Scientist: What is the target?

Colleague: It is CyaY from Paraferrimonas, an iron-sulfur cluster assembly protein. The site combines a helix bearing both hydrophobic and charged side chains with neighbouring strands and loops.

Scientist: Here is the target sequence: MTDSEFHQVADDFMNRVEHAIDSNELDIDVDRSGNVMTLEFDDGGQLVLNKQEPLHELWLASKLGASHYQYRGDNKDWFDERNQITLDVVLIDMVDKLSGEALDLS

The starting binder is this nanobody, numbered sequentially and not by an antibody scheme: QVQLQESGGGLVQAGGSLRLSCAASGRGASRYDMGWFRQAPGKEREFVAAILKLLGSTKYVDSVKGRFTISRDNSKNTVYLEMNSLKPEDTAVYYCGAFLSYFSVGTDPSEYDYWGQGTQVTVSS

What kind of evidence do we have?

Colleague: Every structure and binding outcome here is a computer prediction, with nothing measured. Each variant is compared with the reference, the best design so far.

Scientist: What does R to D at binder position 31, in CDR1, do?

Colleague: It is predicted to impair binding. R31 lies against target D96 and K97 and hydrogen-bonds to their backbone, whereas the variant has no reliable pose. Aspartate probably lacks the reach and brings an unwelcome negative charge near D96.

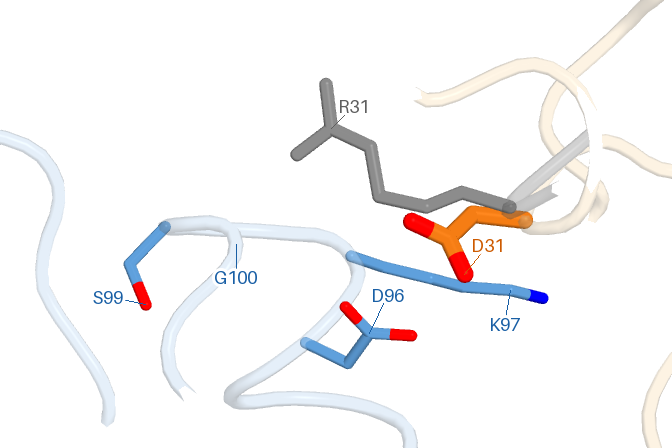
R to D at position 31, overlaid on the earlier pose near target D96 and K97, with the old side chain gray, the new one orange and target residues blue. These views use one predicted model apiece and draw its polar contacts as dashes; the text goes by what most predictions agree on, which may be fewer bonds.

Scientist: And S to R at 101, in CDR3?

Colleague: Predicted affinity decreases. S101 makes a backbone hydrogen bond to target K97, but with arginine the complex cannot be placed confidently. A long, positive side chain may fit poorly near that lysine.

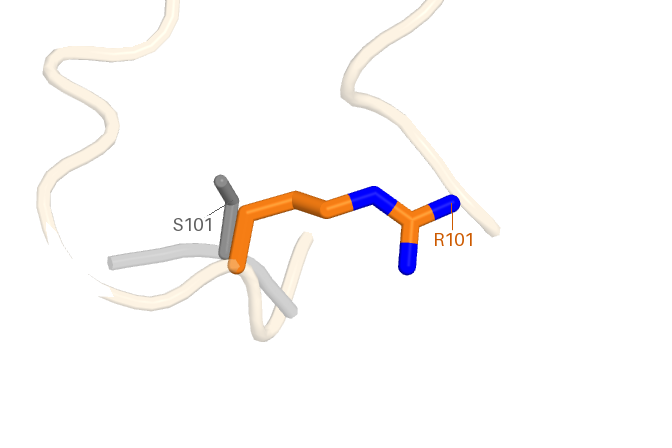
S to R at position 101, with no target residue near enough to draw.

Scientist: Next door, what about Y to L at 102?

Colleague: Predicted affinity increases greatly, and this variant becomes the reference. Tyrosine rests on target L64, V90 and M94. Leucine keeps all three, adds G65 and forms a backbone-to-backbone hydrogen bond with L64. The smaller side chain likely lets the loop settle closer into this hydrophobic patch. Binder L54 also moves from target V89 to V90.

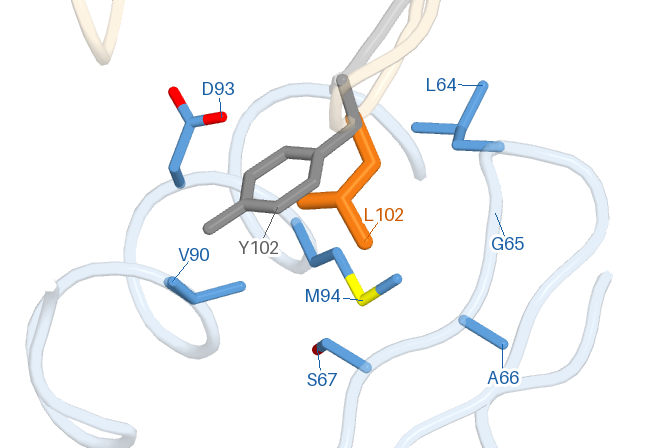
Y to L at position 102, with target L64, G65, V90 and M94.

Scientist: With L102 in place, how does R to N at 31 fare?

Colleague: The swap is predicted to impair binding. Asparagine keeps arginine's contacts with target D96 and K97 and even adds a hydrogen bond to D96. The contacts don't explain the loss, though giving up a positive charge near that aspartate might.

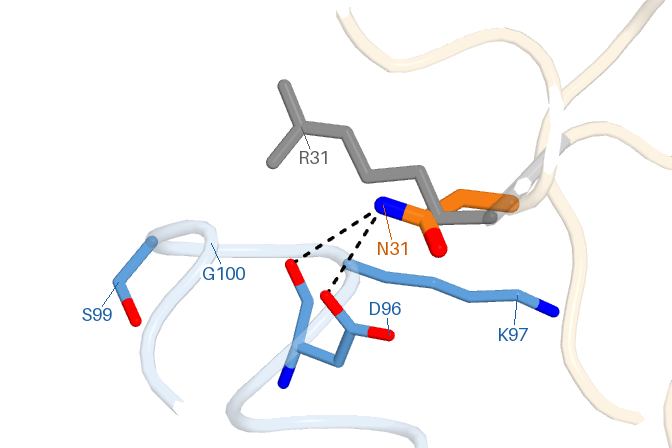
R to N at position 31, beside target D96 and K97.

Scientist: What about K to A at 53, in CDR2?

Colleague: Predicted affinity falls. Neither residue touches the target consistently, and binder R31 actually gains a salt bridge with target D96. Any role for K53 is presumably indirect, through charge or loop shape.

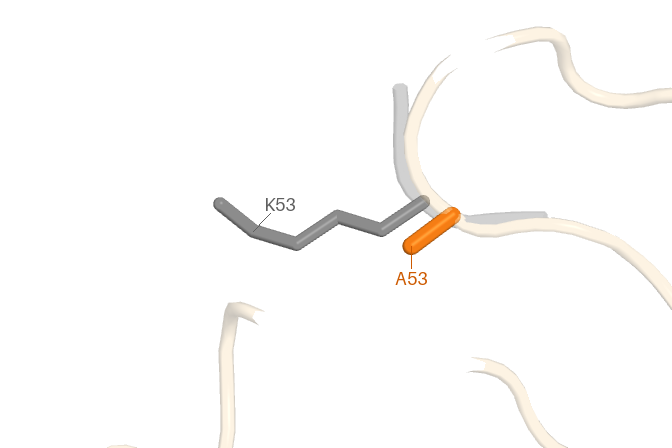
K to A at position 53, with no target residue close enough to show.

Scientist: And Y to D at 32, in CDR1?

Colleague: Predicted binding is about the same, so the reference stays. Tyrosine has no lasting target contact, while aspartate sits near the like charge of target D96. The pose shifts: binder F99 and S101 meet target L64, and binder L102 trades L64 and V90 for L60, while binder L55 leaves target I85. Gains and losses may cancel.

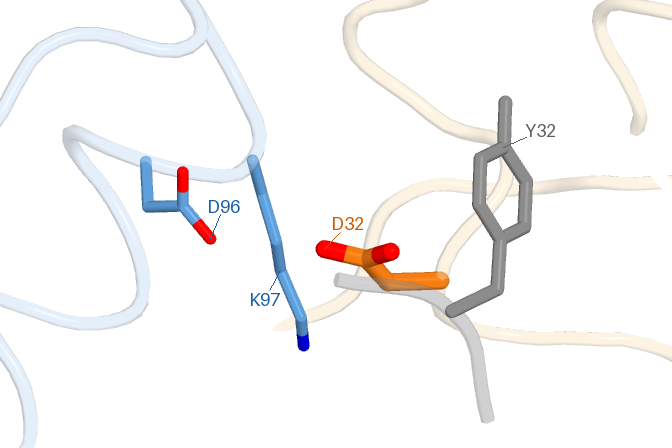
Y to D at position 32, near target D96 and K97.

Scientist: Back in CDR3, what does F to I at 103 do?

Colleague: It lowers predicted affinity. Phenylalanine spans target S67, N83 and V90, but isoleucine reaches only S67. Binder L100 picks up target L64, which apparently cannot make up for losing the broad ring.

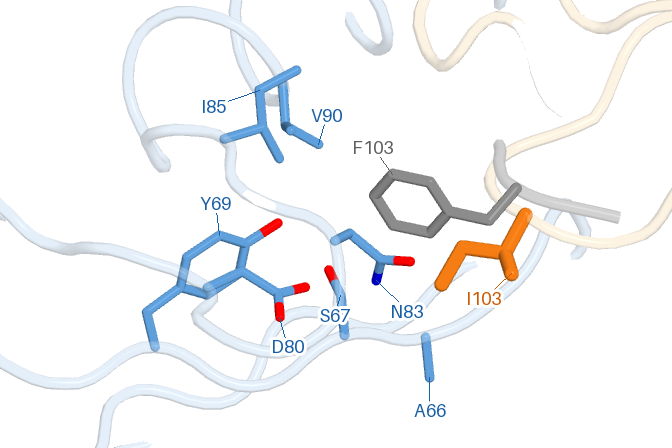
F to I at position 103, with target S67, N83 and V90.

Scientist: How about L to N at 102?

Colleague: That is predicted to impair binding. Asparagine preserves the backbone hydrogen bond and touches target G65 and M94, but loses the packing against L64 and V90. It is close to leucine in size, so polarity is the likely problem.

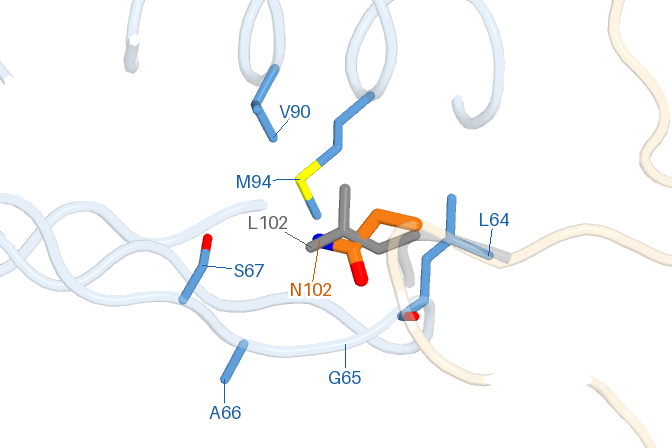
L to N at position 102, among target L64, G65, V90 and M94.

Scientist: And F to W at 103?

Colleague: Predicted affinity is essentially unchanged, and the swap is not kept. Tryptophan retains target S67, N83 and V90, adds G65 and hydrogen-bonds to the backbone of A66. These extra contacts bring no evident benefit.

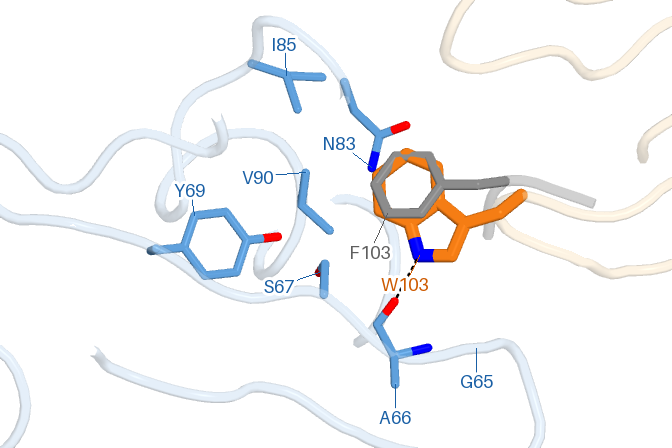
F to W at position 103, with target G65, A66, S67, N83 and V90.

Scientist: What does S to R at 101 do now that the binder carries L102?

Colleague: Again, predicted affinity decreases. Arginine only grazes target L64 and K97, and the backbone hydrogen bond to K97 disappears. Binder R31 loses target D96 and binder L54 loses I85, although binder K53 and L54 now reach D96. The bulky residue seems to disturb the wider interface.

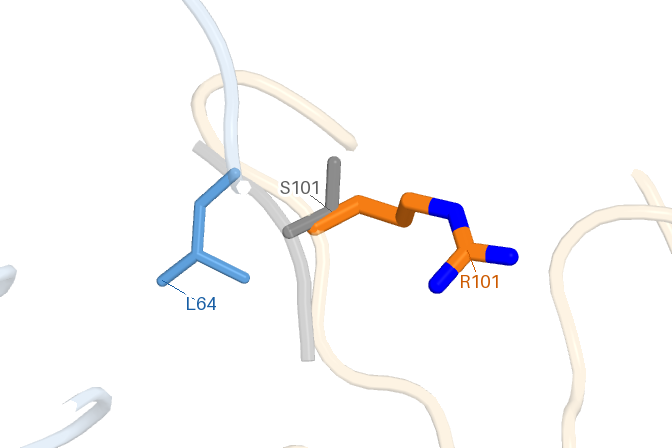
S to R at position 101, beside target L64.

Scientist: What about D to E at 33, in CDR1?

Colleague: It is predicted to impair binding. Both acids form a salt bridge with target K97, but with glutamate, binder L102 loses target V90. The extra methylene may nudge the binder out of register.

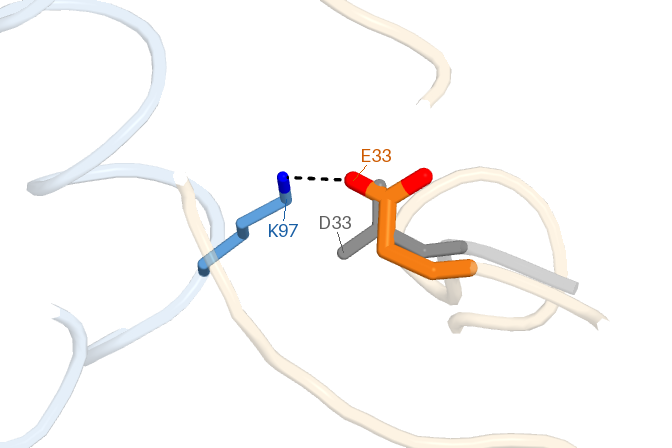
D to E at position 33, with target K97.

Scientist: And L to F at 54, in CDR2?

Colleague: Predicted affinity drops sharply. Leucine nestles against target I85, V90 and D93, while phenylalanine touches V89 and D93. Binder R31 also loses its hydrogen bond to the backbone of target D96, though binder K53 gains a salt bridge with that residue. The ring probably cannot fit where leucine sits.

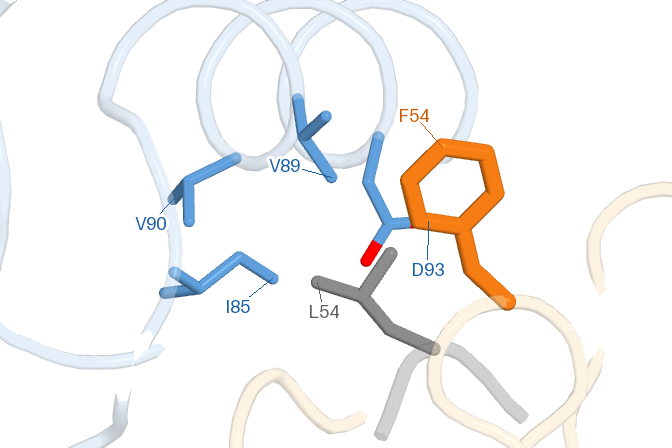
L to F at position 54, near target I85, V89, V90 and D93.

Scientist: What happens with L to V at 100, in CDR3?

Colleague: The swap is predicted to improve binding, giving a new reference with V100 and L102. Leucine touches target K97, and valine touches both K97 and L98. Binder F99 and S101 gain target L64, binder L102 exchanges L64 and V90 for L60, and binder L55 leaves target I85. Those same shifts bring no gain with D32, so valine's own fit against L98 may be what matters.

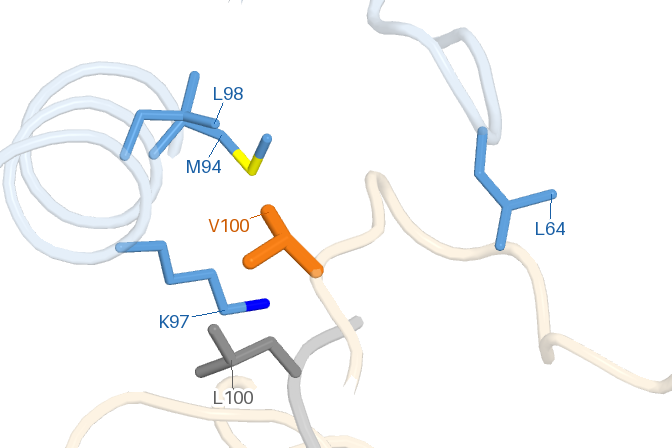
L to V at position 100, with target L64, M94, K97 and L98.

Scientist: How does F to W at 103 fare on this reference?

Colleague: Here predicted affinity decreases steeply. Tryptophan adds target G65, I85 and a hydrogen bond to the A66 backbone. However, binder V100 moves from target L98 to L64, binder F99 and S101 lose L64, and binder L102 returns to L64 and V90. The larger ring seems to undo the arrangement that comes with valine, so a swap tolerated in one background can be costly in another.

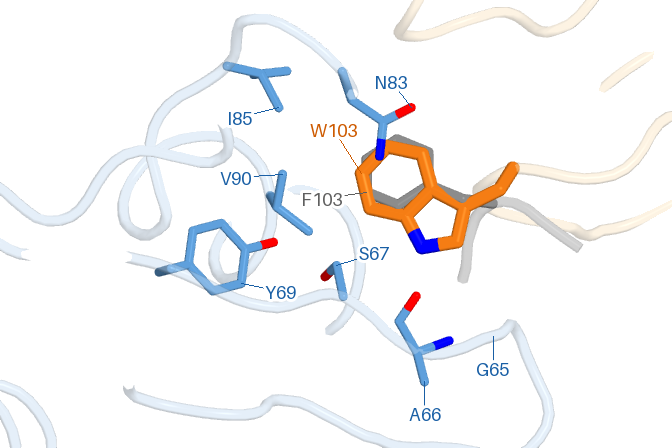
F to W at position 103 in the V100 design, with target G65, A66, S67, N83, I85 and V90.

Scientist: And L to D at 102?

Colleague: It is predicted to impair binding severely. Leucine contacts target L60, A61, G65, A66 and M94 and makes the backbone hydrogen bond with L64. Aspartate keeps only M94. Burying a charge in this nonpolar patch is probably expensive.

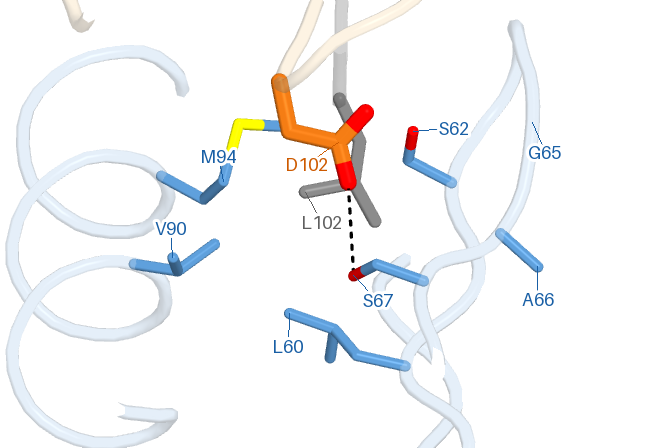
L to D at position 102, among target L60, G65, A66 and M94.

Scientist: What about L to V at 54?

Colleague: There is a large decrease in predicted affinity. Valine keeps target D93 but loses I85 and V90. Binder L55 regains I85, yet CDR3 rearranges, with V100 leaving target L98 and F99 and S101 leaving target L64. Valine looks too short and phenylalanine too bulky, suggesting that shape matters here as well as hydrophobicity.

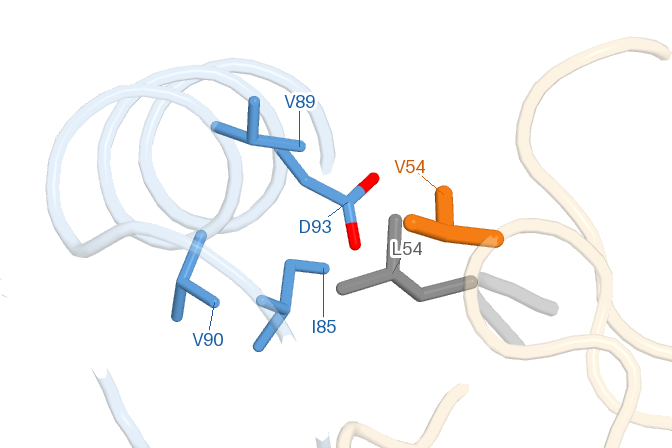
L to V at position 54, near target I85, V90 and D93.

Scientist: And R to S at 31?

Colleague: Predicted binding is much weaker. Arginine lies along target D96, K97 and G100 and hydrogen-bonds to the D96 backbone, while serine leaves the pose uncertain. All three replacements at 31 remove both length and positive charge, so either could matter.

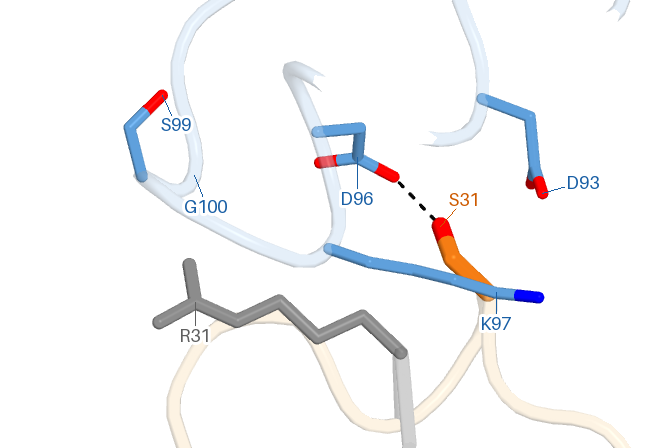
R to S at position 31, near target D96, K97 and G100.

Scientist: Which design comes out best overall?

Colleague: The one with Y to L at 102 and L to V at 100. Its interface is modelled confidently, and its predicted affinity is far above the start's. Its sequence is: QVQLQESGGGLVQAGGSLRLSCAASGRGASRYDMGWFRQAPGKEREFVAAILKLLGSTKYVDSVKGRFTISRDNSKNTVYLEMNSLKPEDTAVYYCGAFVSLFSVGTDPSEYDYWGQGTQVTVSS

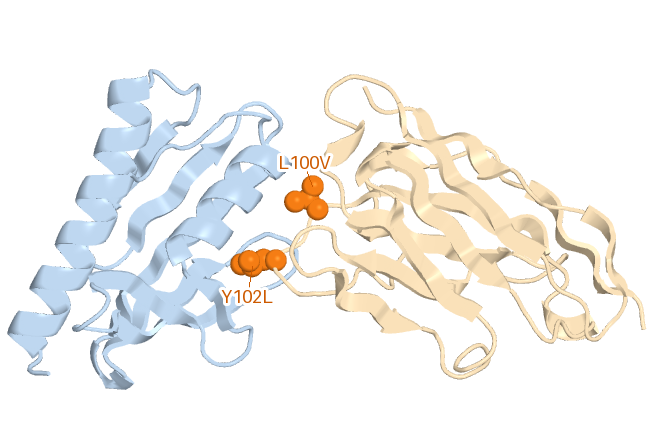
The whole final complex, with the target pale blue, the binder pale orange and the changed side chains, V100 and L102, as orange spheres.

Scientist: So what does this target want from a binder?

Colleague: The predictions favor a compact, hydrophobic CDR3: leucine at 102 against target L60 and M94, with its backbone bonded to L64, valine at 100 against target K97 and L98, and phenylalanine at 103 across target S67, N83 and V90. In CDR2 they favor leucine at 54, against target I85 and V90, and keeping K53. In CDR1 they favor arginine at 31 beside target D96, and aspartate at 33 paired with target K97.

They disfavor polar or charged residues at 102, arginine in place of the small serine at 101, shorter side chains at 31, a longer acid at 33, and resizing 54 or 103. Extra contacts alone do not ensure better predicted binding, since each side chain also has to leave its neighbours well seated.